# Designing a minibinder against a Streptomyces hydrogenase maturation protease

The target is a hydrogenase maturation protease from Streptomyces, or possibly one domain of it.

Target sequence: MSGRVVVVGVGNPLRGDDGAGPEVVEALRGRVPDDTVLVVSDGEPARMLDLWRGADTVVVVEALHTRSARAGELHTLTPDEAGGHARGTASTHAFGLGECLALAEALDQLPPRLVVHAVEVADVELGAGLSEAVRTALPELIDRAATSVRQASD

Starting minibinder: MKKEFKEIFKEAKKTMKEILKGRKNRHPFLNLFFYMYMGAKAALEGDPEAIDYFLKLAEYMLKAEKKKGPFAKKAKKLYKKAKKLNKKEQ

A model of the two together, with the target as the first chain:
């Protein structure tokens, strides 16, 4: 049995482009091995730690706030890249991934592998679903997440 | 002053580990002690804005928590100590 793989879609499905992570998680159902854990989270550190405790690989999918017309741009980040910045204050949720990584490290529970797939968003408004820029990027975001899962499962 | 924050740092970390050994991290106190840990760490690194930020998060969590027991008592005690030390630092 290969190690346990957890995919965490971080965000709020009711807040426009902040729903990108949750949308990817839903789209992965049936596209990844049946023993893959697919979950949605608001990014709260203790809940994130609980979700990935014991996992060999964690794939995080989230929205990154951007100031430019780069909405829809995709990034694949290592833990150092994701945790080494002050982007938590630019997020639409109260918690940054950097805080979750700090908690995991303090408790010696960082998973052996963690990758972040992120999509830039320009604005996060209450209401309808994803912006066109993010919706256009979604198939590639889904593919990146699925590829990470398949590589970990092999 | 730094010695006292180091004690808070160590006590918060120890308590987080105790919480994990008991029930999973579904216990709301894990985040509370984490924020006190981060506040103490910020104090040891000389970052007063970060101290204020993390202690405000800890205060919010403490006020929202209705559960009683040894973790609640320890959290209140440790938070009051950290807040008092932070006022002296400023």
């Amino acid at each position: 049995m290969s190690g346990r793989v957890v995919v965490v879609g971080v965000g709020n499905p009711l807040r426009g482009d902040d729903g990108a992570g949750p949308e990817v998680v839903e789209a992965l159902r049936g596209r990844v091995p049946d023993d893959t854990v697919l979950v949605v989270s608001d990014g709260e550190p203790a809940r994130m730690l609980d979700l990935w405790r014991g996992a060999d690989t964690v794939v995080v999918v989230e929205a990154l706030h951007t100031r430019s017309a780069r909405a829809g741009e995709l990034h694949t980040l290592t833990p150092d890249e994701a945790g080494g910045h002050a982007r938590g204050t630019a997020s639409t949720h109260a918690f940054g991934l950097g805080e979750c990584l700090a908690l995991a490290e303090a408790l010696d529970q960082l998973p052996p592998r963690l990758v972040v797939h992120a999509v830039e968003v320009a604005d996060v408004e209450l209401g309808a679903g994803l912006s066109e820029a993010v919706r256009t990027a979604l198939p590639e975001l889904i593919d990146r997440a699925a590829t990470s899962v398949r590589q970990a499962s092999d | 002053m730094k010695k006292e924050f180091k004690e808070i740092f160590k006590e918060a970390k120890k308590t987080m580990k105790e919480i994990l050994k008991g029930r999973k991290n579904r216990h709301p106190f894990l985040n509370l002690f984490f924020y006190m840990y981060m506040g103490a760490k910020a104090a040891l690194e000389g970052d007063p804005e970060a101290i204020d930020y993390f202690l405000k998060l800890a205060e919010y969590m403490l006020k929202a928590e209705k559960k009683k027991g040894p973790f609640a008592k320890k959290a209140k005690k440790l938070y009051k100590k950290a807040k008092k030390l932070n006022k002296k630092e400023q």

All structures and outcomes here come from computational prediction, and real binding may differ.

## Helix 2 and the target's Glu44 and Ala46

The first variant changes the binder's leucine 30 to phenylalanine and asparagine 31 to aspartate, both in helix 2. Leu30 rests on the target's Ala46, while Asn31 packs against Glu44 and Ala46 and hydrogen-bonds to Glu44 and the Ala46 backbone. What's your call: keep, cut, or indifferent?

Result: Cut; predicted binding worsens, so the starting design remains the running best. No reliable pose emerges. Aspartate loses the amide's hydrogen-bond donor and puts negative charge beside a glutamate, a plausible cause, though the bulkier phenylalanine could also be responsible.

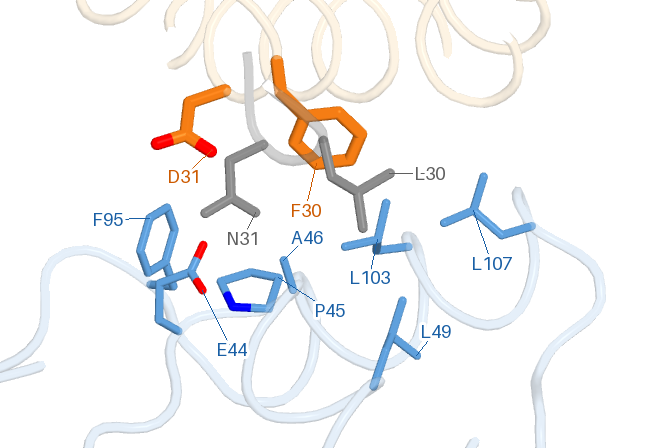
Leucine 30 to phenylalanine and asparagine 31 to aspartate near the target's Glu44, Ala46 and Leu103, with old side chains gray, new ones orange and target residues blue. Throughout, dashed lines are the polar contacts of just the one model drawn; a bond that most other predictions lack is treated as absent in the text.

Next, binder asparagine 31 goes to glutamate and tyrosine 37 to tryptophan. Asn31 bonds to the target's Glu44 and Ala46, and Tyr37, farther along helix 2, leans on Ala106. How is predicted binding affected?

Result: Negatively, and both substitutions are dropped. The binder's placement becomes uncertain. Both variants with an acid at position 31 fare poorly, consistent with repulsion from Glu44, but neither tests that substitution alone.

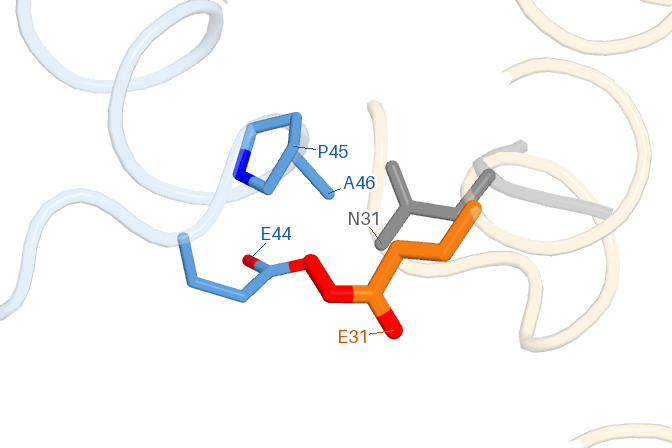
Asparagine 31 to glutamate beside the target's Glu44, Pro45 and Ala46.

## Helix 4 and the loop before helix 2

Binder lysine 81, in helix 4, has no stable contact with the target. Does changing lysine 81 to glutamate improve predicted binding?

Result: No, it makes predicted binding worse, and Lys81 stays. The model cannot settle on a pose. The contacts offer no explanation, although reversing a charge might disturb the binder's own helix or its attraction to an acidic target surface.

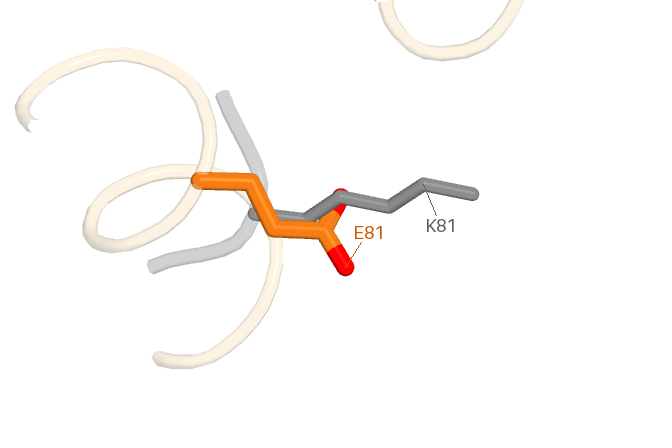
Lysine 81 to glutamate, with no target residue near enough to draw.

Binder asparagine 25 sits in the loop before helix 2 and only grazes the target's Asp50 and Arg53. Changing asparagine 25 to phenylalanine would impair recognition of the target. True?

Result: True, recognition is predicted to suffer, and the variant is discarded. It has no dependable pose. A rigid aromatic ring may be awkward to fit between this loop and the target.

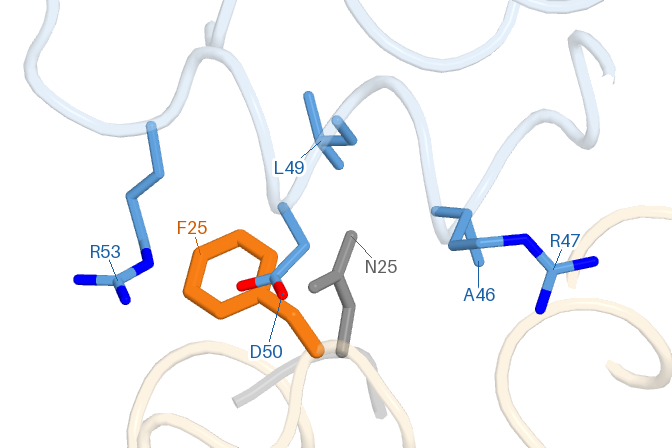
Asparagine 25 to phenylalanine near the target's Leu49, Asp50 and Arg53.

## Around the target's Glu99

In helix 3, binder Tyr53 hydrogen-bonds to the target's Glu99. Tyrosine 53 to leucine: keep, cut, or indifferent?

Result: Cut; modelled binding weakens. The complex no longer takes a convincing shape. Leucine is shorter and has no hydroxyl to offer the carboxylate, so losing the hydrogen bond is a likely cause.

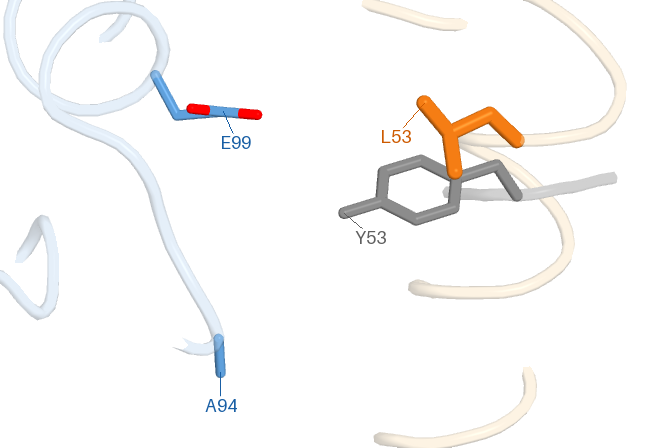
Tyrosine 53 to leucine near the target's Ala94 and Glu99.

Binder Phe34, in helix 2, packs against the target's Glu99, Ala102 and Leu103. How is predicted binding affected by phenylalanine 34 to leucine?

Result: It isn't, really, so Phe34 is retained. Leucine keeps all three partners and adds Pro45 as the pose shifts. Binder Asn31 gains contact with the target's Phe95, Tyr35 with Glu99, and Tyr37 with Ala102. Meanwhile Leu30 leaves Ala46, and Asn31 loses its bond to that residue's backbone. These gains and losses appear to cancel.

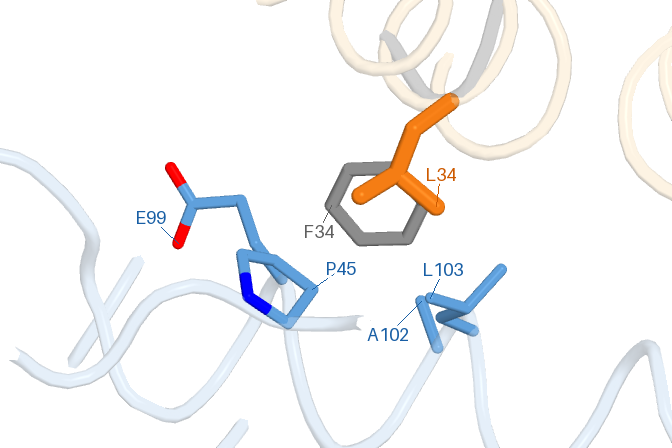
Phenylalanine 34 to leucine among the target's Pro45, Glu99, Ala102 and Leu103, with the old binder laid onto the new pose.

Back at binder Tyr53, the hydrogen-bond partner of the target's Glu99, a smaller change removes only the hydroxyl. Does tyrosine 53 to phenylalanine improve predicted binding?

Result: No, predicted binding gets worse, and tyrosine stays. Again the pose is unreliable. Since keeping the ring is not enough, both substitutions here point to the hydroxyl and its bond to Glu99.

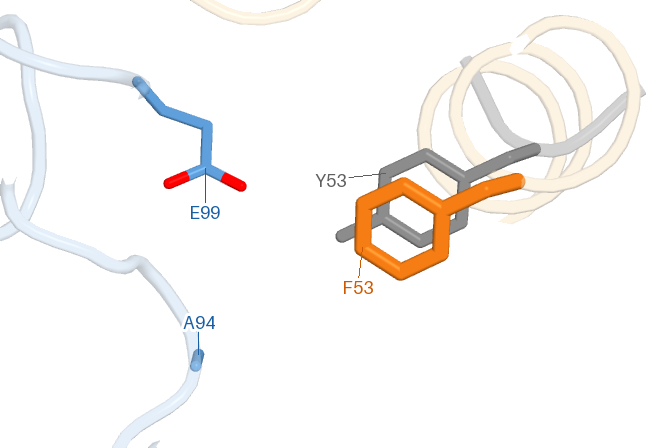
Tyrosine 53 to phenylalanine near the target's Ala94 and Glu99.

## The loop after helix 3, and helix 2 near the target's Ala106

Binder Glu65 lies in a loop and makes no lasting contact with the target. Changing glutamate 65 to leucine would impair recognition. True?

Result: Not true; recognition is expected to improve, and this variant becomes the running best. Leucine does not engage the target either, so the contacts leave the gain unexplained.

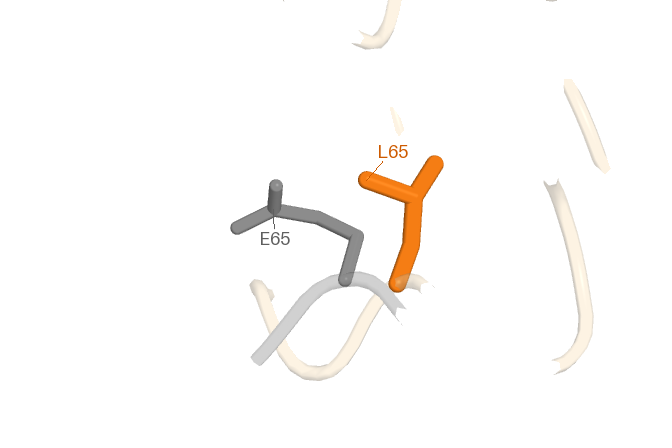
Glutamate 65 to leucine, with no target residue close enough to show.

Binder Tyr37 lies against the target's Ala106. What's your call on tyrosine 37 to arginine: keep, cut, or indifferent?

Result: Cut; predicted binding worsens sharply. No trustworthy pose remains. Alanine offers only a small nonpolar surface, which probably suits an aromatic ring much better than a flexible, charged side chain.

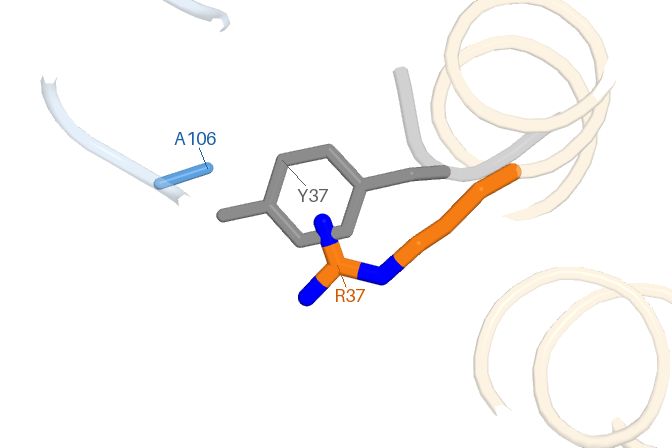
Tyrosine 37 to arginine beside the target's Ala106.

Its neighbor in helix 2, binder Met36, has no steady partner on the target. How is predicted binding affected by methionine 36 to isoleucine?

Result: Positively, and Ile36 joins Leu65 in the running best. Isoleucine makes no steady contact itself, but binder Met16 now packs on the target's Leu107, while Tyr35 loses a contact with Phe95. The branched side chain may adjust how the binder's helices sit together.

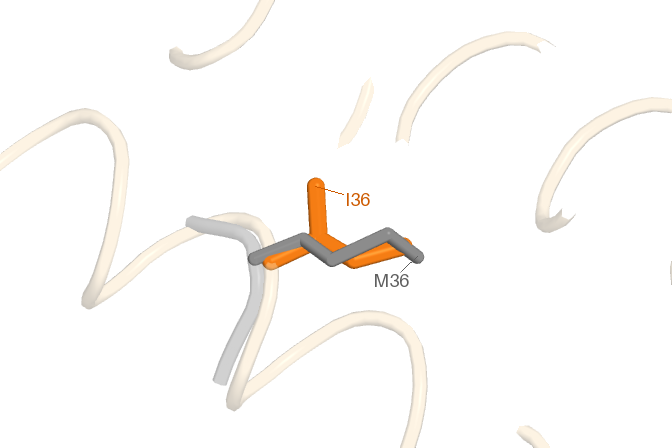
Methionine 36 to isoleucine, with no target residue within drawing range.

## The target's Leu103 and Leu107

This variant changes binder glycine 22 to glutamate and leucine 30 to methionine. Gly22 is a loop residue with no regular target contact, and Leu30 touches Ala46. Does the pair improve predicted binding?

Result: Yes, and both substitutions enter the running best. Met30 keeps Ala46 and also reaches the target's Leu103 and Leu107, while Glu22 finds no steady partner. A long, flexible side chain bridging nonpolar residues is an appealing explanation, but this variant cannot divide the credit.

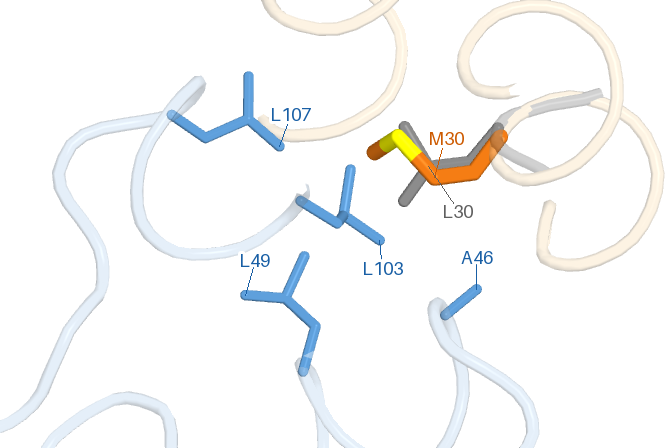
Leucine 30 to methionine among the target's Ala46, Leu49, Leu103 and Leu107.

In helix 1, binder Met16 packs against the target's Leu107. Changing methionine 16 to serine would impair recognition. True?

Result: True, predicted recognition is severely impaired, and Met16 stays. The model loses confidence in the pose. Small, polar serine probably cannot cover Leu107, and it may also loosen the binder's own packing.

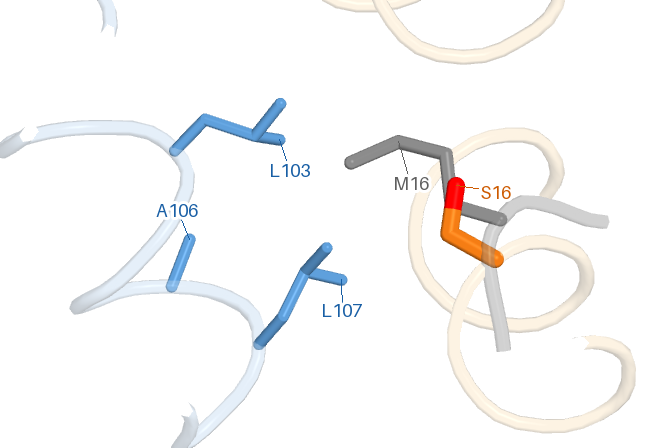
Methionine 16 to serine near the target's Leu103, Ala106 and Leu107.

Now binder lysine 17 goes to tyrosine and tyrosine 37 to tryptophan. Lys17, in helix 1, just brushes the target's Leu107, and Tyr37 rests on Ala106. Keep, cut, or indifferent?

Result: Indifferent; predicted binding is about flat, and neither substitution is carried forward. Tyr17 packs on Leu107 and hydrogen-bonds to Asp108 and the Ala106 backbone, while Trp37 keeps the Ala106 contact. Extra contacts need not bring a net gain. Tryptophan's apparent tolerance here also hints that Glu31 was the problem in their earlier pairing, though the surrounding sequence differs.

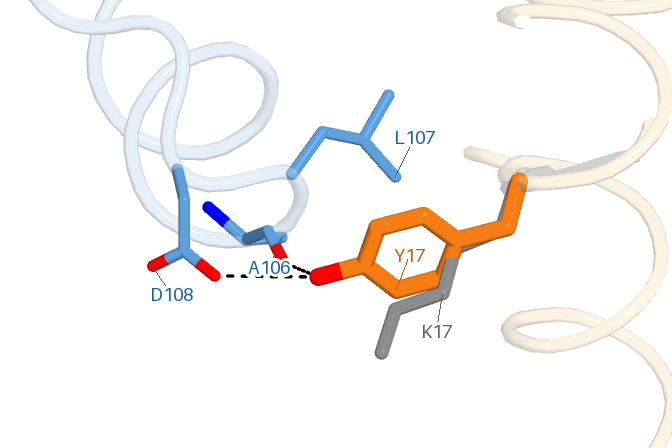
Lysine 17 to tyrosine beside the target's Ala106, Leu107 and Asp108.

## The flanks at the target's Asp50 and Glu99

In the running best, the binder's loop residue Asn25 has no consistent contact with the target. How is predicted binding affected by asparagine 25 to methionine?

Result: Positively, making this the new running best. Met25 packs against the target's Leu49 and Asp50. Its unbranched chain can presumably bend into a space that phenylalanine's ring could not use, although phenylalanine was tried in an earlier background.

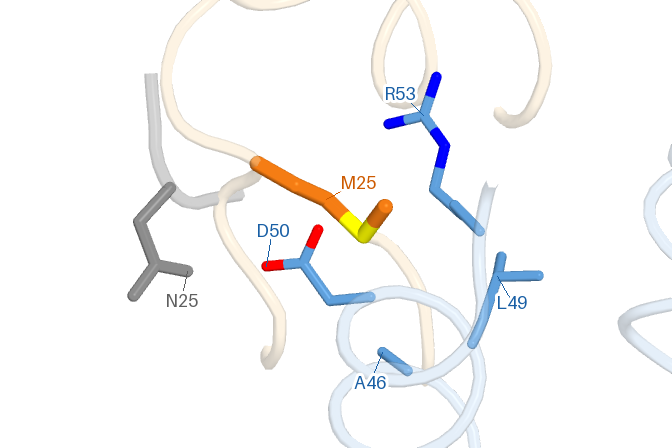
Asparagine 25 to methionine near the target's Ala46, Leu49, Asp50 and Arg53.

The next variant changes binder phenylalanine 5 to tryptophan and leucine 57 to lysine. Phe5, in helix 1, has no stable target contact, and Leu57, in helix 3, only skims Glu99. Does this improve predicted binding?

Result: Yes, and the running best takes both. Lys57 forms a salt bridge with the target's Glu99, while Trp5 makes no steady contact. A positive charge suits that carboxylate and is the more visible explanation, but a contribution from tryptophan cannot be excluded.

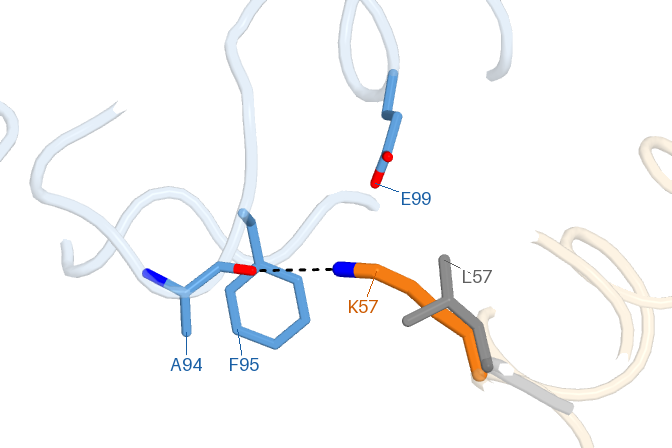
Leucine 57 to lysine near the target's Ala94, Phe95 and Glu99.

Binder Met25 packs on the target's Leu49 and Asp50, and Met30 on Ala46, Leu103 and Leu107. Reverting methionine 25 to asparagine and methionine 30 to leucine would impair recognition. True?

Result: True, recognition is computed to decline, so both methionines stay. Asn25 has no steady partner, and Leu30 holds Ala46 and Leu103 but misses Leu107. Binder Arg26 gains a salt bridge with Asp50, while the Leu20 backbone loses its hydrogen bond to the target's Arg53. Reduced packing probably contributes, though the two reversions cannot be weighed separately.

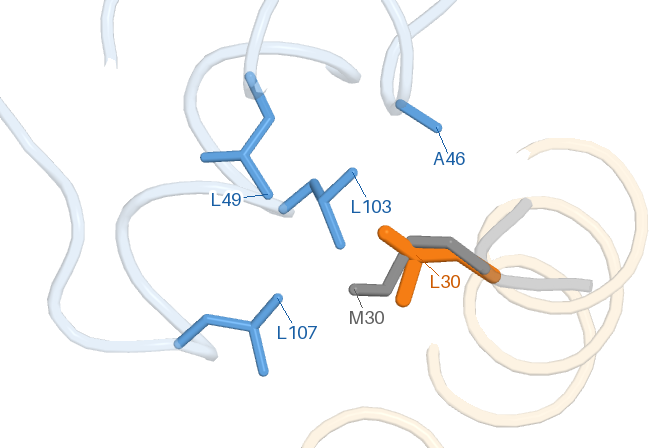
Methionine 30 to leucine among the target's Ala46, Leu49, Leu103 and Leu107.

## The whole interface

The best design overall is the variant that introduced Trp5 and Lys57, and it also carries Glu22, Met25, Met30, Ile36 and Leu65. It is predicted to bind far better than the starting design, with a confidently modelled interface.

Final minibinder: MKKEWKEIFKEAKKTMKEILKERKMRHPFMNLFFYIYMGAKAALEGDPEAIDYFLKKAEYMLKALKKKGPFAKKAKKLYKKAKKLNKKEQ

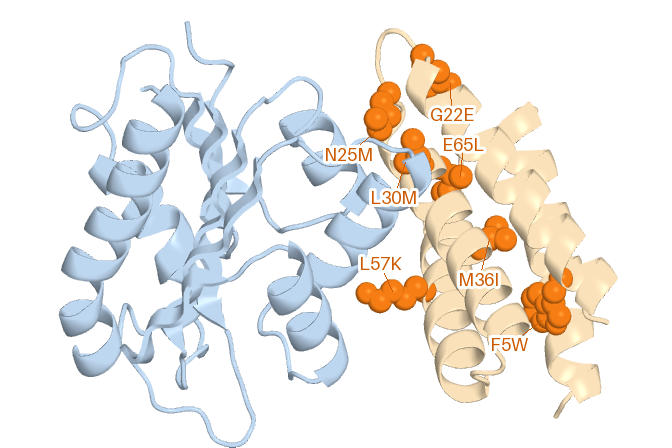
The final complex, with the target pale blue, the binder pale orange and side chains that differ from the start shown as orange spheres.

The predictions favor nonpolar cover for the target's Ala46, Ala102, Leu103, Ala106 and Leu107. Binder Met16, Leu20, Met30, Phe34, Tyr37 and Met38 supply it, and Met25 extends it to Leu49. Flexible methionines suit positions 16, 25 and 30, position 34 accepts phenylalanine or leucine, and position 37 appears to prefer an aromatic ring.

Around that patch, the predictions favor hydrogen-bond donors and positive charge facing the target's acids. Binder Asn31 meets Glu44, His27 meets Asp50, and Tyr35, Tyr53 and Lys57 converge on Glu99. Of these, the Tyr53 hydroxyl has the most direct support.

The modelled outcomes argue against removing that hydroxyl, and against serine at binder position 16, phenylalanine at 25, arginine at 37 or glutamate at 81. An acid at 31 also looks unfavorable, though it was only tried alongside other substitutions. Positions without steady target contact deserve attention too, since the predictions favor isoleucine at 36 and leucine at 65.